Side-chain swaps in a nanobody against cytochrome C2

The target is cytochrome C2 from Pseudomonadota: MQQEIKRYESNARMTRAVQFGDLVFIGGQTSDDEAADIRTQTAQVLSKVDKYLQMVGIDSTRILSAQVWLADIAADYDAMNEVWDEWVPEGHTPARATVQATLASPALRVEIAVVAAK

The starting nanobody, numbered sequentially like the target: EVQLVESGGGLVQPGGSLRLSCAASGFTRRELRVIGWVRRAPGKGEELVARIGRISGRTSYADSVKGRFTISADISKNTAYLQMNSLRVEDTAVYYCAKLIGFGFPTLSSVAYWGQGTLVTVSS

The predicted pose of the binder on its target:
Amino acid sequence: MQQEIKRYESNARMTRAVQFGDLVFIGGQTSDDEAADIRTQTAQVLSKVDKYLQMVGIDSTRILSAQVWLADIAADYDAMNEVWDEWVPEGHTPARATVQATLASPALRVEIAVVAAK
Amino acid sequence: EVQLVESGGGLVQPGGSLRLSCAASGFTRRELRVIGWVRRAPGKGEELVARIGRISGRTSYADSVKGRFTISADISKNTAYLQMNSLRVEDTAVYYCAKLIGFGFPTLSSVAYWGQGTLVTVSS
Repeated sequence: MQQEIKRYESNARMTRAVQFGDLVFIGGQTSDDEAADIRTQTAQVLSKVDKYLQMVGIDSTRILSAQVWLADIAADYDAMNEVWDEWVPEGHTPARATVQATLASPALRVEIAVVAAK
Repeated sequence: EVQLVESGGGLVQPGGSLRLSCAASGFTRRELRVIGWVRRAPGKGEELVARIGRISGRTSYADSVKGRFTISADISKNTAYLQMNSLRVEDTAVYYCAKLIGFGFPTLSSVAYWGQGTLVTVSS
């Protein structure tokens, strides 16, 4: 029996959440408010992650891994972590990597993708 | 021993104001990052009405109280507050201070520890 692939919020280019068996892949999320500071952008990104987790019937305690990309890690690492540390559930922290990368537009400061277990 | 102790409840007329306080003790700095207020009204279950990230100051409110209630925290006093303005009869409830495991949960499943509760009665 071939495991089903479920897709949530698809368009012609991509799908925001993809489920394969017990694995859930949430694509990289960015802020809709590109004028906002790093703390606001991080909070908005994490709210989007929460939305897609809820859409598949799970929450952030089920996240297995998280990839964080920062446009300027030297400037923004601590402020991003301030928001992350309040958001991430106690006792359920994911395997996380945080690195610098050029993001899709110059005003974006953070992007986060996660893999979770259903 | 950890404690969350609420105070400031009482009887108030519709349209009035009350300020609830939640004094925390016994928690390490890392153990108490997100505080919320949950209420239990007669004939209804529990409702998470407000929450705050103590370091960032980030807040969130239930639709039923937006614009009327304000949550705040004073880290130096290890205390959180709920300012309740424009009170209505339907705000009558026992109000509980709560520790939440993370800011990302808008549901009661995020409550890790409950306070003792303080009664707020809104009536003429």

All structures and binding effects here are computed predictions, not measurements.

1. Against the starting design, the E31Q, G53S and I55F variant roughly ties on predicted affinity. In the binder's CDR1 loop, Q31 only grazes target E90, as E31 did. In CDR2, S53 presses against target E86, which glycine hardly reached, while F55 keeps a backbone hydrogen bond to E86 and shifts its packing there from target E82. The starting design remains the incumbent.

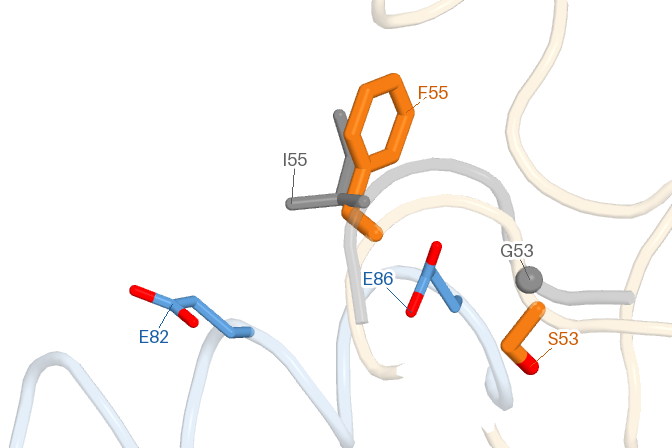
I55F and G53S beside target E82 and E86, with old side chains gray, new ones orange and target residues blue. Throughout, dashed lines are the polar contacts of just the one model drawn; the text goes by what most predictions agree on, which may be fewer bonds.

2. Together, G53Y and F105Y are predicted to be highly detrimental to binding. Binder G53 sat at the edge of target E86, and F105 rested on target D59 and T61. The variant cannot be placed reliably, so crowding by a ring at position 53 is only a guess. Neither swap is kept.

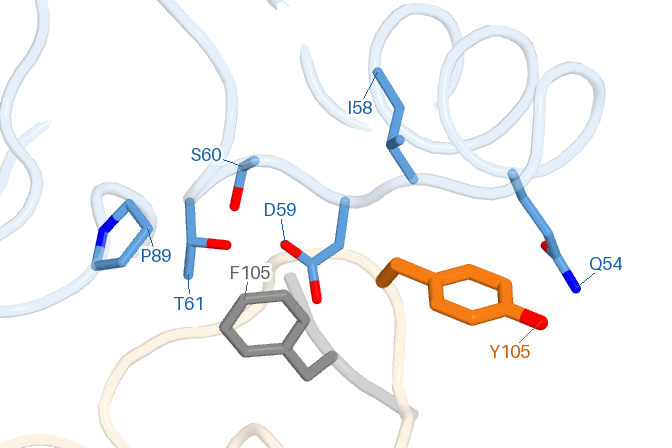
F105Y near target D59, S60, T61 and P89.

3. The R33K and F105N variant outperforms the incumbent in modelled binding. K33 gives up arginine's hydrogen bond to the backbone of target D85. In CDR3, N105 replaces ring packing on target D59 and T61 with a hydrogen bond to D59. An amide is a natural partner for a carboxylate, though either swap could be responsible. Both carry forward.

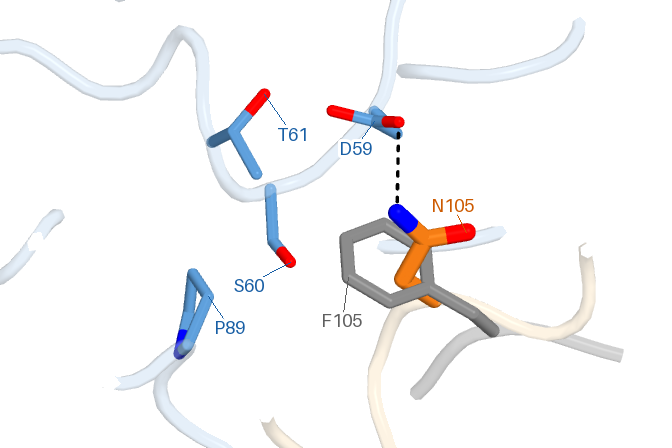
F105N alongside target D59, S60, T61 and P89.

4. With K33H, G53D and R54Y, the predicted complex seems far more loosely bound. All three binder positions lay by target E86, with R54 bonding to it through the backbone. No trustworthy structure emerges, but adding an acid and removing two positive charges could plausibly repel this acidic patch. The incumbent stays.

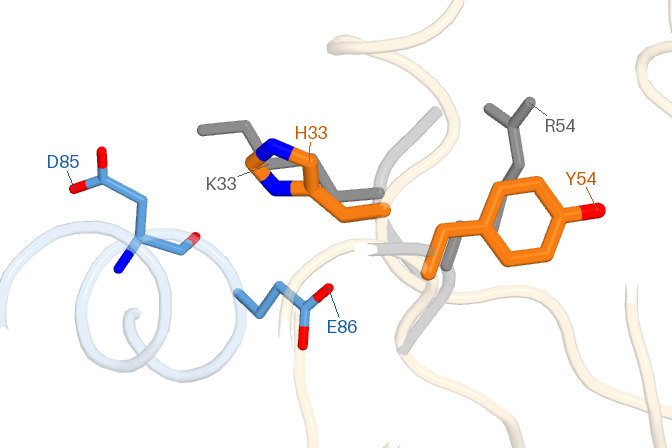
K33H and R54Y laid onto the earlier design's pose, by target D85 and E86.

5. Next come R58H and G104R; the binder is predicted to underperform the incumbent badly. R58 leaned on target A43, while the backbone of G104 hydrogen-bonded to target S60 and W87. The new arrangement is uncertain, but such a close backbone approach may leave no room for a side chain. Both swaps are dropped.

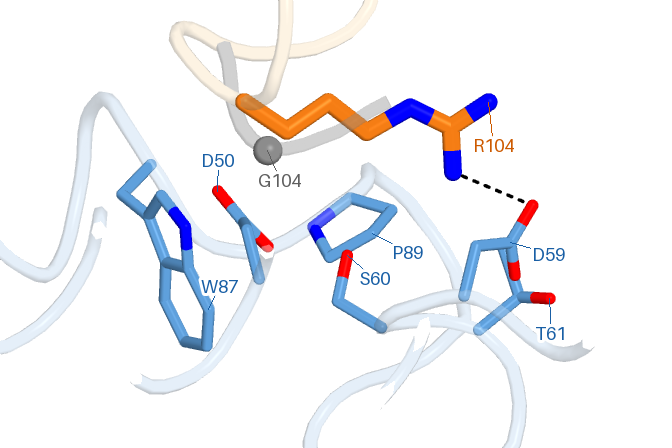
G104R amid target D50, D59, S60 and W87.

6. This round tries K33R, G53S and G102S; computed binding drops sharply, and the incumbent stands. The variant has no dependable placement to inspect. R33 and S53 appeared together in round 1 without such a collapse, so suspicion falls on binder position 102, where glycine skimmed target E86, W87 and V88.

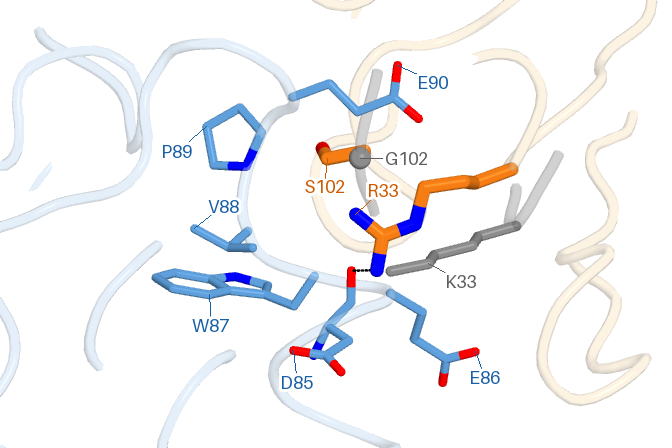
K33R and G102S with the target stretch from D85 to E90.

7. Against the incumbent, the I101Y and S109H variant loses heavily on predicted affinity and is set aside. Like isoleucine, Y101 sits against target P89 and shares a backbone hydrogen bond with target E90. H109 only brushes target D59, as serine did. The contacts do not explain the loss.

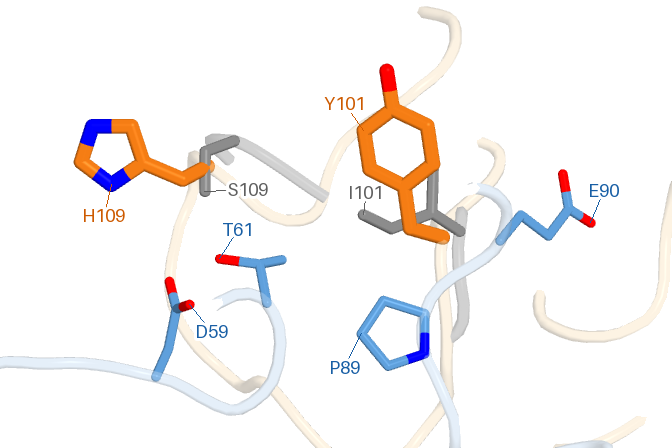
I101Y and S109H near target D59, T61, P89 and E90.

8. Applied to this binder, S56Y and G102W are predicted to be very harmful to binding. Y56 spreads over target R39, A43, V83 and E86 but loses serine's side-chain hydrogen bond to E86. W102 reaches target D59, T61 and P89. Elsewhere, binder K33, I55 and G57 gain contacts, while V34 and F103 lose theirs with E86. The extra bulk may disturb more than it adds, and the incumbent holds.

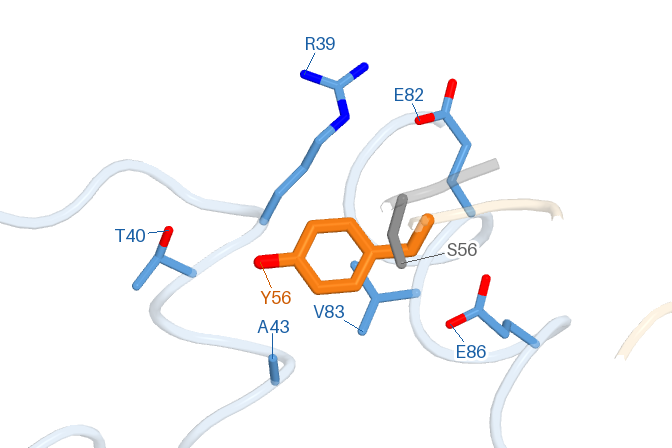
S56Y among target R39, A43, V83 and E86.

9. The K33R and G104Q variant's modelled binding falls far short of the incumbent's, and it is discarded. Its geometry is unresolved, but the starting design accommodated R33, making G104Q the likelier cause. As in round 5, replacing this glycine may disrupt its backbone bonds to target S60 and W87.

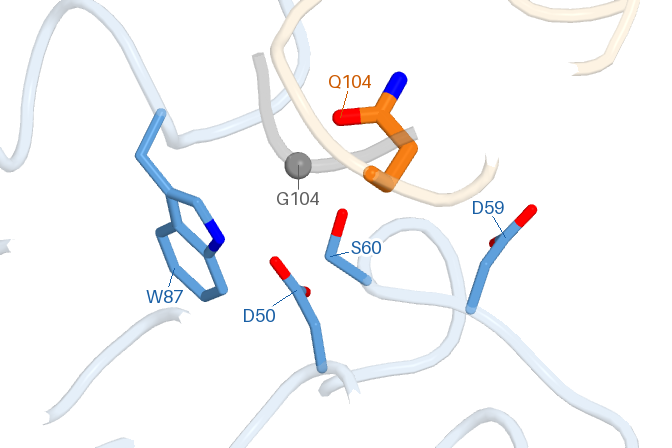
G104Q laid onto the earlier design's pose, by target D50, D59, S60 and W87.

10. With K33R, G53S and N105I, the computed complex seems more loosely bound. R33 regains its bond to the backbone of target D85, and S53 hydrogen-bonds to target E86. However, E86 loses its backbone bonds from binder R54 and I55 and its packing with V34. I105 also trades the bond to target D59 for contact with target P89. Either trade could be costly, and the incumbent remains.

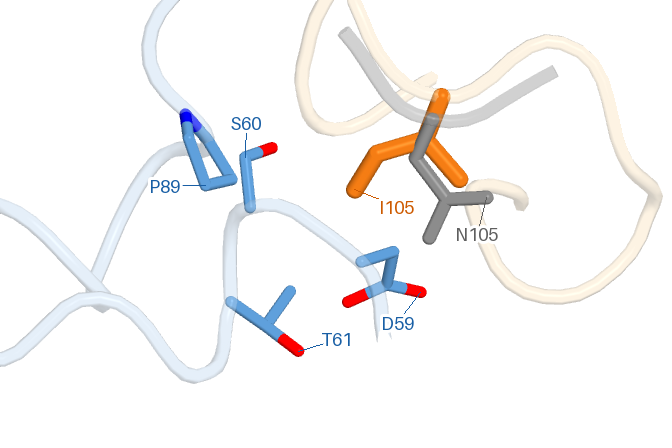
N105I beside target D59, S60, T61 and P89.

11. Given K33R, S56H and G102L, the binder is expected to perform far below the incumbent, which stays. H56 removes the hydroxyl that bonded to target E86, and L102 adds bulk where glycine lay along target E86 to V88. Both echo round 8, but without a reliable structure the explanation is tentative.

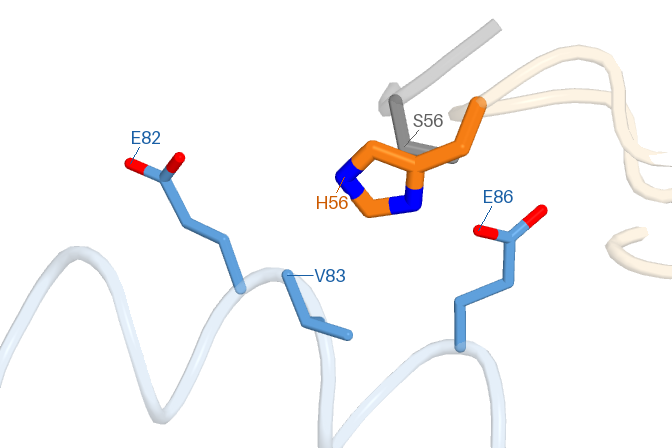
S56H next to target E82, V83 and E86.

12. The swaps here are I101V, G102A and F103Y; predicted binding falls steeply. A102 picks up contact with target P89, but the shorter V101 loses both its packing there and its backbone bond to target E90. Binder Y103 and V34 also lose their hold on target E86. CDR3 appears to have slipped from its backbone pairing, and nothing is kept.

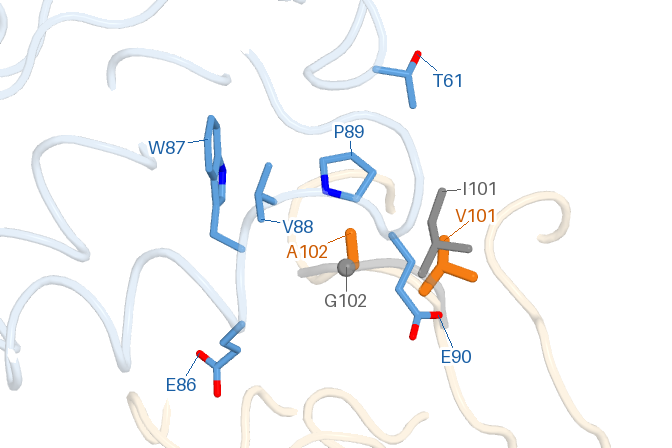
I101V and G102A with target T61 and E86 through E90.

13. Against the incumbent, the G53A and F103Y variant wins on predicted affinity. A53 sets a methyl group against target E86, and Y103 keeps the backbone bond that phenylalanine made to that residue. Binder V34 and R54 lose their E86 contacts, so the gain has no obvious structural explanation. The pair carries forward into the new incumbent.

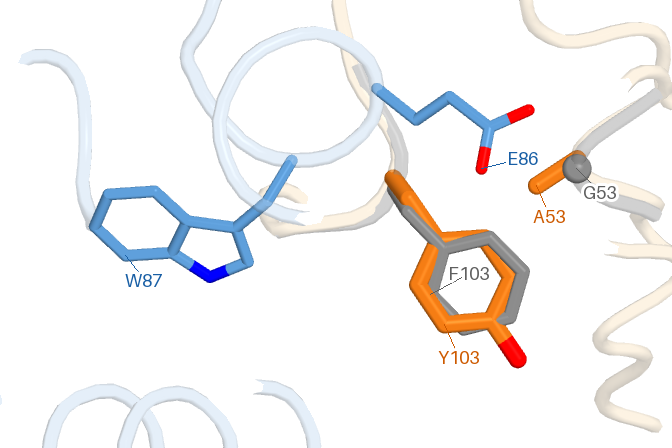
F103Y and G53A beside target E86 and W87.

14. On this background, K33R and N105Y are predicted to be detrimental to binding. R33 rests on target D85 and bonds to its backbone, where lysine made only glancing contact. Y105 covers target D59 and T61 but forfeits asparagine's hydrogen bond to D59. The added packing may not repay that loss in this setting. The incumbent is unchanged.

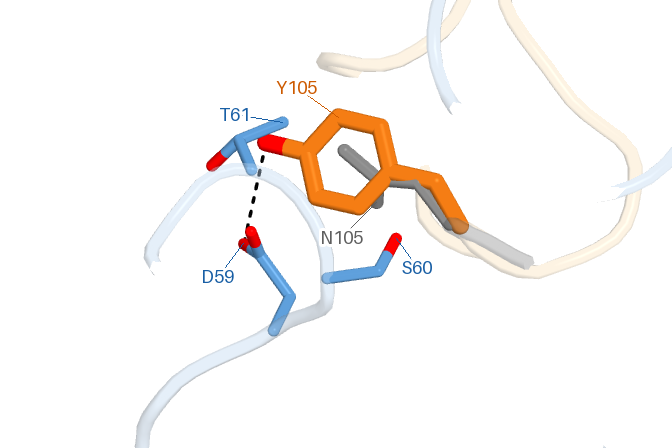
N105Y near target D59, S60 and T61.

15. The Y103R and G104Q variant trails the incumbent by a wide margin in computed binding and is not kept. Binder Y103 and G104 made backbone bonds to target E86, S60 and W87, and their replacements cannot be positioned with confidence. Losing G104 is again a suspect, though removing the neighboring ring may contribute.

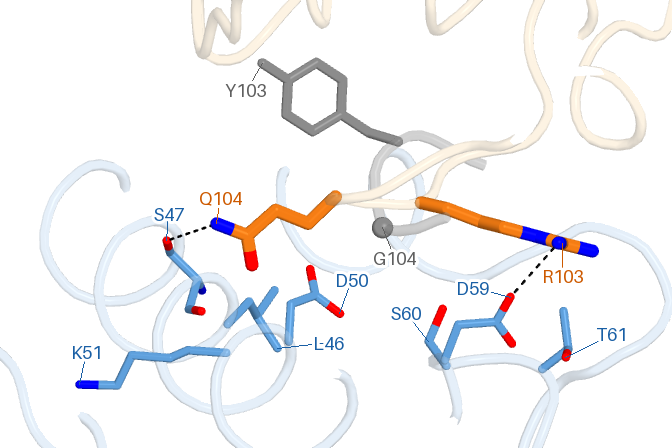
Y103R and G104Q among target L46, S47, D50, D59 and S60.

16. With K33R, A53G and N105Y, the predicted complex seems more tightly bound, and all three swaps are kept. R33 forms a salt bridge with target D85, and Y105 exchanges the D59 hydrogen bond for packing across target D59, T61 and P89. Binder V34 and R54 regain target E86, and I55 settles against target E82. This variant differs from round 14's only at position 53, so glycine beats alanine here, perhaps by letting its neighbors close around E86.

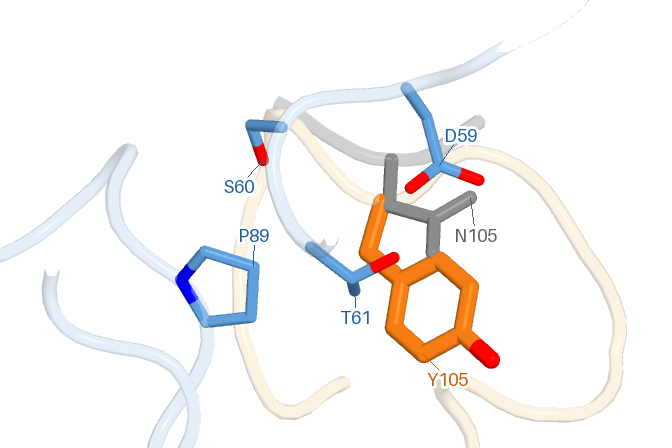
N105Y with target D59, S60, T61 and P89.

The best design overall comes from round 16: EVQLVESGGGLVQPGGSLRLSCAASGFTRRELRVIGWVRRAPGKGEELVARIGRISGRTSYADSVKGRFTISADISKNTAYLQMNSLRVEDTAVYYCAKLIGYGYPTLSSVAYWGQGTLVTVSS

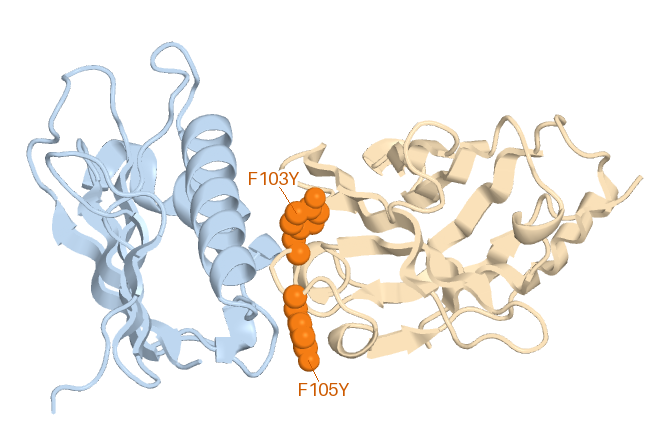
The whole final complex, with the target pale blue, the binder pale orange and side chains that differ from the start as orange spheres.

This design ranks far above the start in predicted binding, with a confidently modelled interface. Since positions 33 and 53 return to their original residues, the net changes are just F103Y and F105Y, whose separate contributions are untested.

The predictions favor a binder that surrounds target E86, using the backbones of R54, I55 and Y103, the small hydroxyl side chain of S56 and packing from V34. They also favor positive side chains opposite the other acids: binder R33, R58 and K99 pair with target D85, D50 and E90, respectively. In CDR3, the preferred arrangement has isoleucine at 101 against target P89, tyrosine at 103 against E86 and tyrosine at 105 across D59, T61 and P89, though asparagine also serves at 105.

The main thing to avoid appears to be bulk at the binder's interface glycines. Every variant replacing G102 or G104 ranks far worse, as does every one replacing S56 or I101, although each carries other swaps too. Position 53 accepts serine or alanine in some combinations, but the best design has glycine. Overall, the predictions favor preserving close backbone hydrogen bonds over adding contact with larger side chains.